# Changing a nanobody's interface with a Uma2 family endonuclease

The target is a Uma2 family endonuclease from Kitasatospora purpeofusca.

Target sequence: MSSVVLGLPERSRVEVIGGEFVVAPYPPVVHAAIRSDLHEGLFRAESRDEGFPWQVLQHVGVDLAEVWDGYCPDLVLVSAEVDLLESAEDRYLRPDEISLVAEVTAYPGAHNDRRPVSGKPTKWSGYARSGVPCYLLVDRDPRQPGVTLFGEPNKAEAAYRTLG

Starting nanobody, numbered sequentially along its chain: QVQLVESGGGMVQPGGSLRLSCAASGFTFSDYWMGWVRRAPGKGPEWVSTINRDGNGTNYADSVKGRFTISRDNAKNTLYLQMNSLKPEDTALYYCAAIKFPGLDFHWGQGTQVTVSS

Computed backbone of the complex, before any changes:
């Protein structure tokens, strides 16, 4: 099946969200620039008493076994303790290796980065159900733009608490 | 070269059963989420079912729950769809699909026709 049959751009990306194949368009340059700014900002955010205890990754896949989904987040923090160099081949990250994920919204499909409004799962609820400790949402909706830090996941409710 | 080849389609009466297969080659099968998508005459593509990499997690569209069962055999590089209690509205071209992360690595086959009519 060609991308034309599905009405999708040739370089689309696909995630598994709520058990469905969900297609994301190739992101524009401005999205990549925001990801780069987030990456740089996180490196500058260090403890006054200790070094930065995380590895900042982009372009990685996450296998969410508890919801049977697969996501490709814009940016991920893993603990410095996680030995990523032990693998010579591609591997998926697991939620228990992740300290934070960041998602930058884009069109179409921005609703998949947000709290569900229709009861249909999103990445926000999937990460919460999987126990990922922190979720940083950079919402680019011009009607309600913002950066929100979510945490304290409630796995049973598949929801986060707003922290800032 | 990545290949996905669907088979097992055909014509059946309402209430009948079919088992679709999708033979995969050219990639590491166990690294992929697999699924089925169908396209009925004059309609857009419709997601049917998804199975995770290990085969222990499955999801179905509401229209097929309880009637269809997705499964995979990672040793044989084959995806299956058991379709029971078939209805005329299940008539469609059924495509096998595969997705791997990271990167833009998704594939689908040419499809196999399922026709349910009296």
């Amino acid at each position: 099946m060609s991308s034309v049959v599905l009405g999708l751009p040739e370089r689309s990306r696909v995630e598994v969200i709520g058990g469905e194949f969900v297609v994301a368009p190739y992101p524009p340059v401005v999205h990549a620039a925001i990801r780069s700014d987030l990456h740089e900002g996180l490196f500058r955010a260090e403890s006054r008493d200790e070094g930065f205890p995380w590895q900042v990754l982009q372009h990685v896949g996450v296998d969410l076994a508890e919801v049977w989904d697969g996501y490709c987040p814009d940016l991920v923090l893993v603990s410095a303790e996680v030995d990523l160099l032990e693998s010579a081949e591609d591997r998926y990250l697991r939620p228990d290796e992740i300290s934070l994920v960041a998602e930058v919204t884009a069109y179409p499909g921005a609703h998949n980065d947000r709290r569900p409004v229709s009861g249909k799962p999103t990445k926000w609820s999937g990460y919460a159900r999987s126990g990922v400790p922190c979720y940083l949402l950079v919402d680019r909706d011009p009607r309600q733009p913002g950066v929100t830090l979510f945490g304290e996941p409630n796995k049973a409710e598949a929801a986060y608490r707003t922290l800032g | 070269q990545v290949q996905l080849v669907e088979s097992g389609g055909g014509m059946v009466q309402p209430g009948g059963s079919l088992r679709l297969s999708c033979a995969a080659s050219g990639f590491t099968f166990s690294d992929y989420w697999m699924g089925w998508v169908r396209r009925a005459p004059g309609k857009g593509p419709e997601w049917v079912s998804t199975i995770n990499r290990d085969g222990n997690g499955t999801n179905y569209a509401d229209s097929v729950k309880g009637r269809f069962t997705i499964s995979r055999d990672n040793a044989k590089n084959t995806l299956y769809l058991q379709m029971n209690s078939l209805k005329p509205e299940d008539t469609a071209l059924y495509y096998c699909a595969a997705i791997k992360f990271p990167g833009l690595d998704f594939h689908w086959g040419q499809g196999t026709q399922v026709t349910v009519s009296s």

Every structure and shift in binding described here is computed rather than measured, by a model that scores predicted interfaces.

## T50L and R53K

Together, the CDR2 changes T50L and R53K are predicted to impair binding severely. In the starting design, which serves as the baseline, binder T50 hydrogen-bonds to the backbone of target G19 and rests against target F21, while binder R53 forms a salt bridge with target D63. Leucine has no hydroxyl for that hydrogen bond, and lysine offers less reach than arginine. Either could matter, but the mutant cannot be placed reliably on the target. The baseline stays.

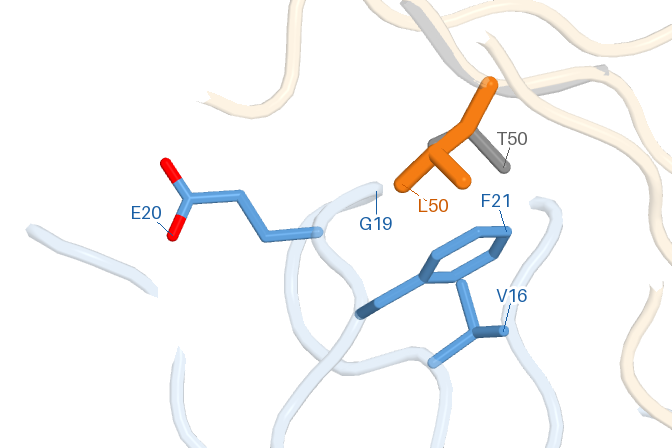
T50L laid onto the baseline pose, with the old side chain gray, the new one orange and target V16, G19, E20 and F21 blue. In every panel, a dashed line is a polar contact in that particular model; only those that persist from model to model count as bonds in the text.

## G57R and I99L

Pairing G57R in CDR2 with I99L in CDR3 is predicted to be tolerated, with no clear gain. Arginine lies against target W68, which glycine only grazed, and leucine keeps isoleucine's contacts with target V14 and F21. Elsewhere, packing on target E15 and F21 increases, but binder F101 loses its backbone hydrogen bond to target Y92. These effects may cancel, and neither change is kept.

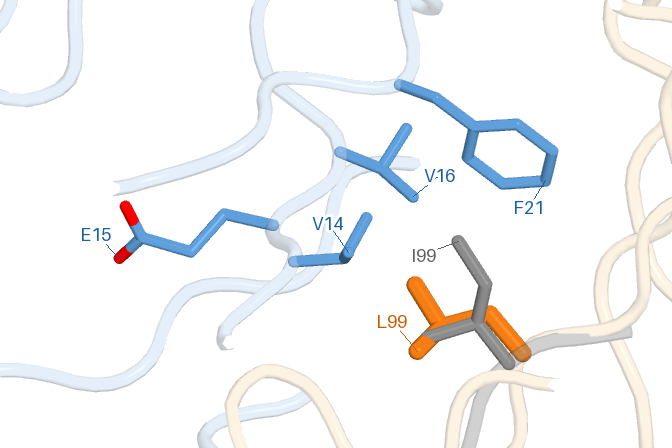
I99L beside target V14, E15, V16 and F21.

## W33N and R53S

The mutant carrying W33N and R53S is far inferior by the score and is set aside. In the baseline's CDR1, W33 touches target V16, D63, D69, G70 and Y92 and hydrogen-bonds to the backbone of target W68. Asparagine probably cannot cover that surface, and serine cannot replace the R53 salt bridge. No dependable pose emerges, and the two effects cannot be separated.

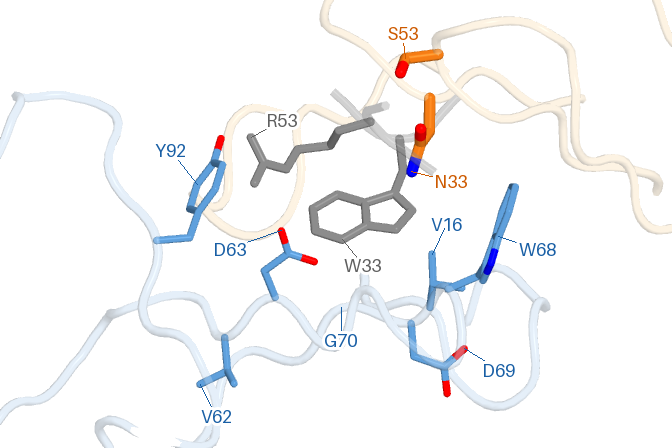
W33N and R53S with target V16, V62, D63, W68, D69, G70 and Y92.

## R53I and L104Q

Combining R53I with L104Q in CDR3 is predicted to weaken binding. Isoleucine still meets target Y92 but has no charge to pair with target D63. Glutamine keeps leucine's contact with target S12 and loses the one with R11. The missing salt bridge is a plausible cause, though it is not isolated here. Despite some new packing elsewhere, the baseline stands.

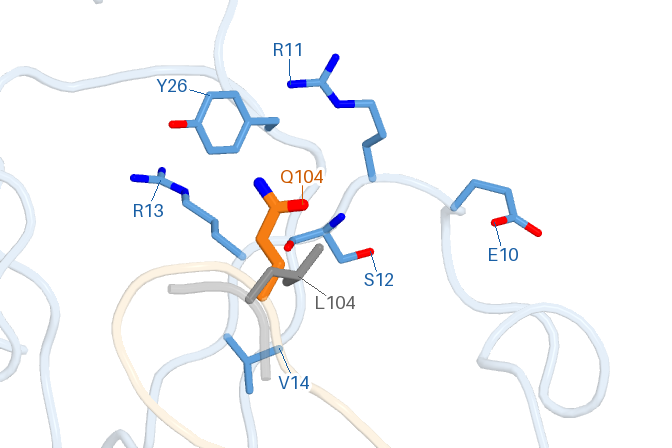
L104Q near target R11, S12, R13 and Y26.

## F101W and P102R

Changing two CDR3 neighbors, F101W and P102R, is predicted to be very damaging. Baseline F101 sits among target V14, E15, G70, C72 and Y92, and binder P102 lies against target H59 and V60. The mutant has no trustworthy pose and is dropped. Tryptophan may crowd its site, or replacing rigid proline with a long, charged side chain may unsettle the loop.

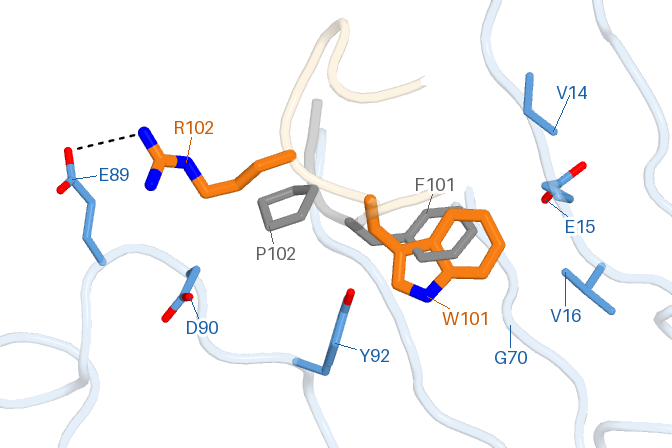
F101W and P102R with target V14, E15, V16, G70, E89, D90 and Y92.

## G35S and I99L

With G35S in CDR1 alongside I99L, predicted binding weakens sharply. The model finds no convincing arrangement, and the baseline is retained. Because I99L was tolerated beside G57R, suspicion falls on G35S. Binder G35 only brushes target F21, but glycine often occupies places with no room for a side chain.

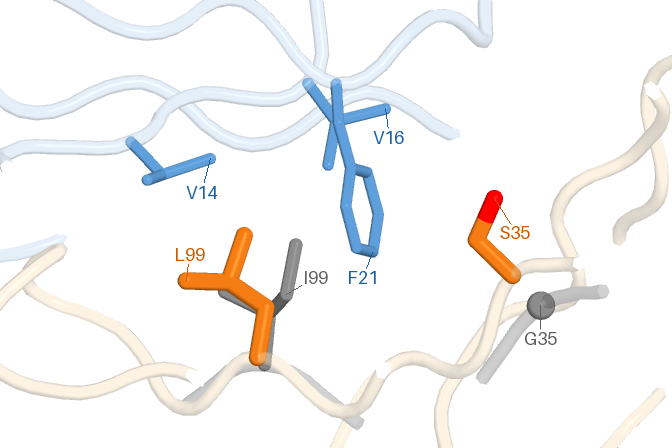
I99L and G35S near target V14, V16 and F21.

## N59P

On its own, N59P in CDR2 is predicted to improve binding. Proline rests on target G19 just as asparagine did. Elsewhere, binder V37 gains contact with target F21 and binder K100 with target D90, although binder D31 also comes near that like-charged aspartate. The local contact does not explain the gain, but proline may hold the backbone in a useful shape. This mutant becomes the baseline.

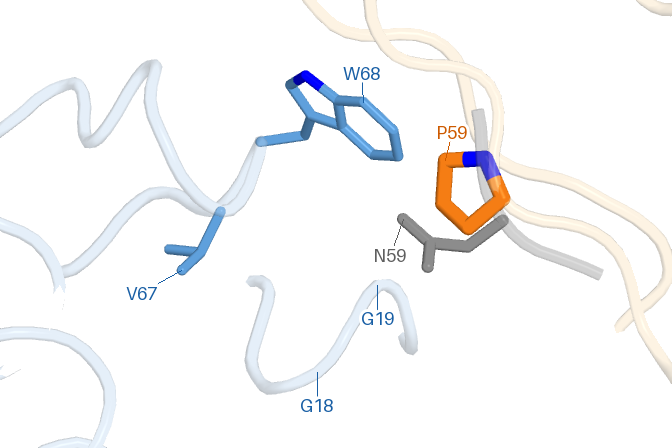
N59P beside target G18, G19, V67 and W68.

## R53W

R53W is inferior to the new baseline by the score and is not kept. Tryptophan preserves contact with target Y92, but the salt bridge to target D63 becomes a hydrogen bond. Binder W33 also gains packing on target W68 while losing its hydrogen bond there and its contacts with target D63 and Y92. The bulky, neutral ring seems both to forfeit a charge pair and to disturb a neighbor.

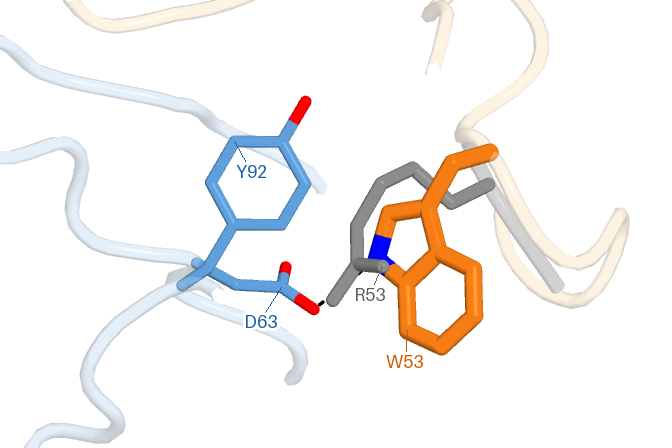
R53W with target D63 and Y92.

## W33E and N56T

W33E together with N56T is predicted to impair binding greatly. The mutant's position on the target is uncertain, and the baseline holds. Binder N56 in CDR2 only skims target W68, so the loss of W33 is the likelier cause. Glutamate removes the broad ring and would bring negative charge close to target D63 and D69.

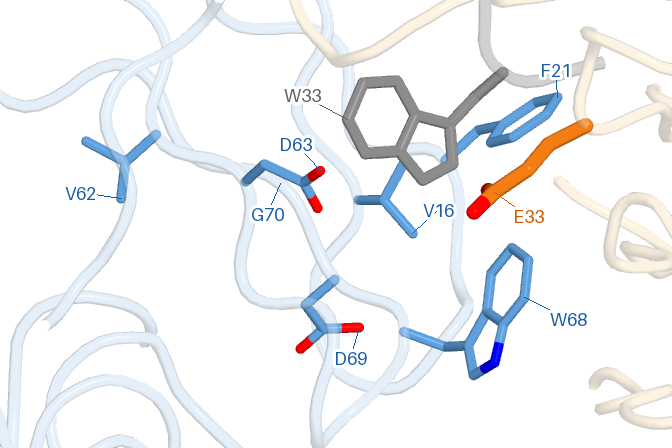
W33E among target V16, F21, V62, D63, W68, D69 and G70.

## G35F and T58W

By the score, the mutant with G35F and T58W is far inferior, and it is discarded. In the baseline, G35 scarcely reaches target F21, and T58 in CDR2 is similarly marginal at target W68. Without a credible pose, crowding by either ring is only an inference. A faint contact need not mean there is space to fill.

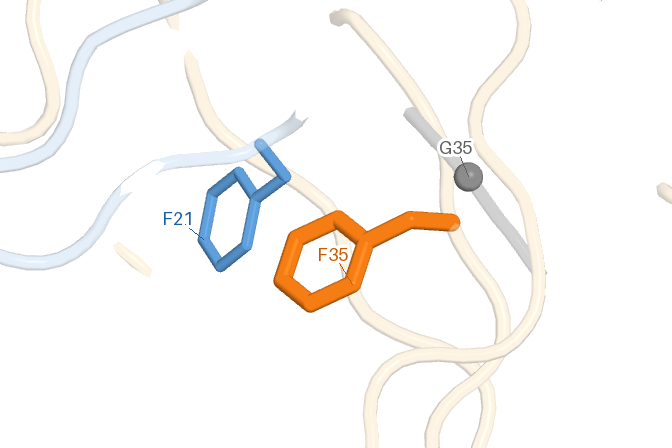
G35F next to target F21.

## F101L and L104G

In CDR3, F101L with L104G is predicted to strengthen binding. Leucine at 101 keeps the backbone hydrogen bond to target Y92 and the packing on G70 and Y92, while trading target E15 and V16 for Y71 and C72. Binder L104 hardly engages the target in this baseline, so glycine gives up little, though binder V37 loses target F21. A better fit at 101 or a more flexible loop could be responsible. Both changes enter the baseline.

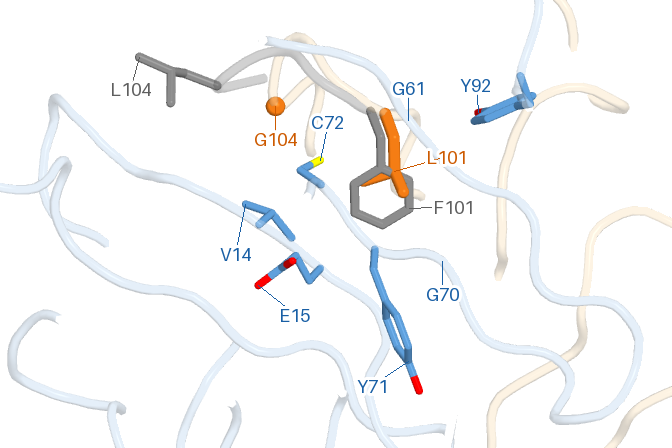
F101L and L104G with target V14, E15, G61, G70, Y71, C72 and Y92.

## G104Y

G104Y leaves predicted binding essentially unchanged. Where glycine just grazed target V14, tyrosine spreads over target R11, S12, R13 and Y26, and binder W108 and Q110 pick up target M1. The contacts do not explain why this brings no benefit, a reminder that a larger interface need not score better. Glycine stays.

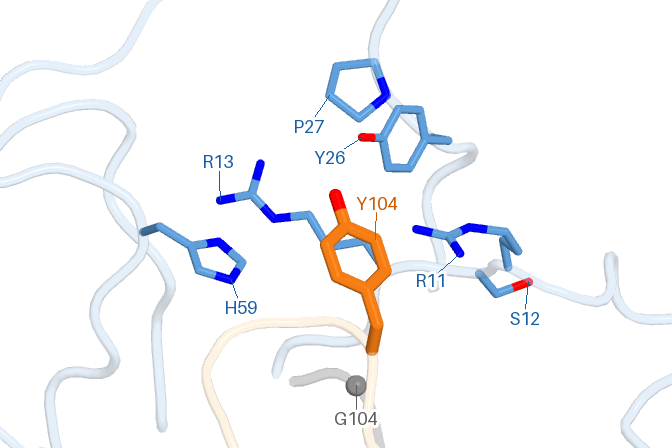
G104Y beside target R11, S12, R13, Y26, P27 and H59.

## T50W

The single change T50W is predicted to be highly damaging and is rejected. Threonine fits against target F21 while hydrogen-bonding to the backbone of target G19. No reliable pose is found with tryptophan, which lacks the hydroxyl and is probably too large. A need for a small, polar side chain would also fit the earlier mutant containing T50L.

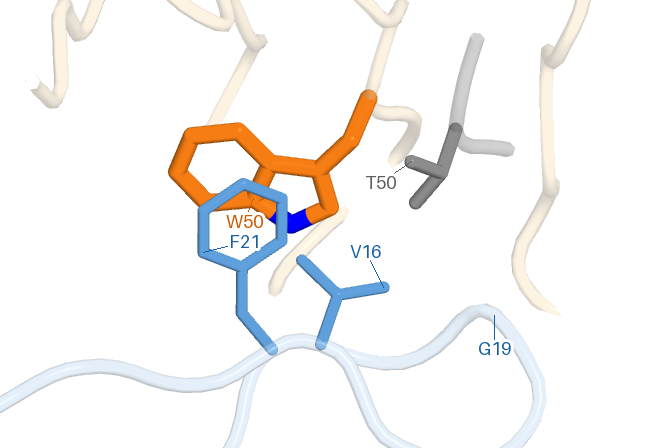
T50W near target V16, G19 and F21.

## L101M

L101M comes out about level with the baseline by the score. Methionine retains target G70, C72 and Y92, including the backbone hydrogen bond to Y92, and exchanges target Y71 for V14. The site appears to accept either medium-sized hydrophobic side chain. Leucine remains in place.

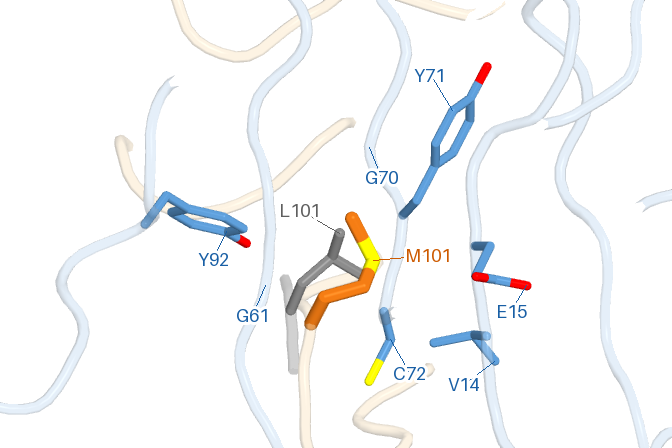
L101M among target V14, E15, G61, G70, Y71, C72 and Y92.

## G35V and G57D

Introducing G35V and G57D is predicted to weaken binding drastically. The model cannot settle on a complex, and neither change is adopted. Valine may overfill the space near target F21, in line with the mutants carrying serine or phenylalanine there. Aspartate beside target W68 could also contribute, since that part of the target is already acidic.

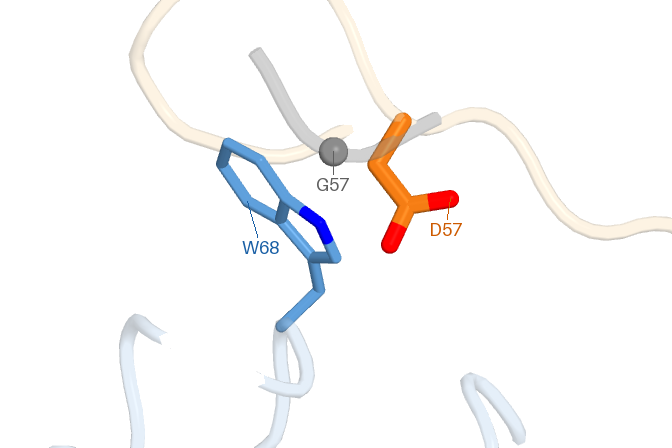
G57D next to target W68.

## N56S and I99L

N56S combined with I99L is predicted to be advantageous. Serine, like asparagine, makes only glancing contact with target W68. Leucine keeps target V14 and F21 and adds E15, while binder T50 loses its packing on target F21. Leucine's different branching may suit this hydrophobic patch, but neither change was tested alone, so the gain belongs to the pair. Both are carried forward.

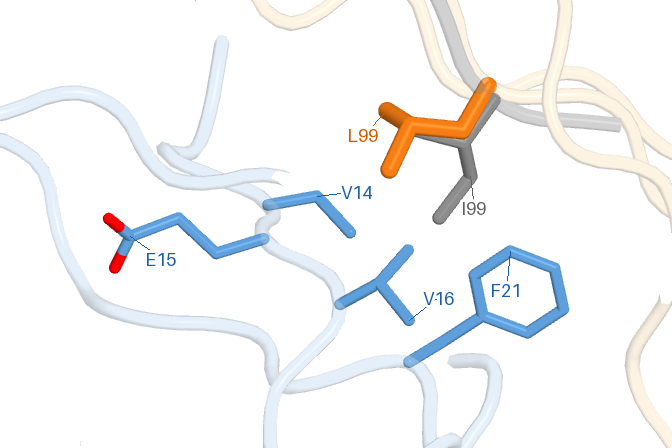
I99L with target V14, E15, V16 and F21.

## What the predictions favor

The best design carries N56S, N59P, I99L, F101L and L104G. It is far superior to the start by the score, and its interface is predicted with confidence.

Final sequence: QVQLVESGGGMVQPGGSLRLSCAASGFTFSDYWMGWVRRAPGKGPEWVSTINRDGSGTPYADSVKGRFTISRDNAKNTLYLQMNSLKPEDTALYYCAALKLPGGDFHWGQGTQVTVSS

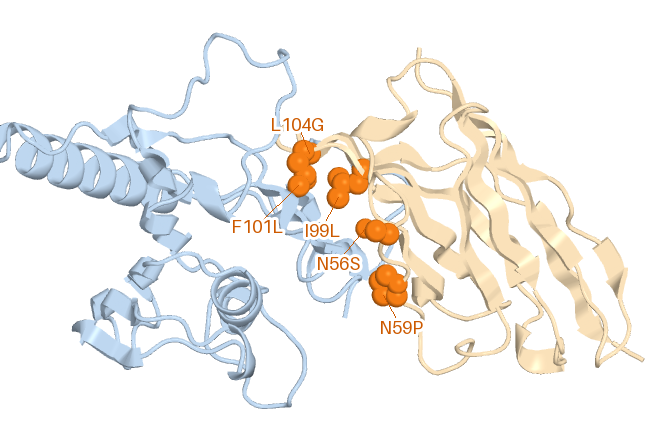
The whole final complex, with the target pale blue, the binder pale orange and side chains that differ from the start as orange spheres.

Around target D63, W68 and Y92, the predictions favor a broad aromatic ring and a positive charge, supplied by binder W33 and R53. Near target G19, they favor a small hydrogen-bonding threonine at binder position 50 and proline at 59, with framework W47 packing alongside.

In CDR3, moderate hydrophobic side chains fare best: leucine at 99 against target V14 and F21, and leucine or methionine at 101 against target G70, C72 and Y92. In the final model, binder K100 forms a salt bridge with target D90, and binder P102 covers target H59 and V60. Binder position 104 needs no side chain, and serine serves at 56.

The predictions argue against bulk at binder position 50 and against losing the charge at 53. They also suggest leaving binder W33, G35 and P102 alone and not enlarging 101 to tryptophan, although that evidence comes entirely from paired changes.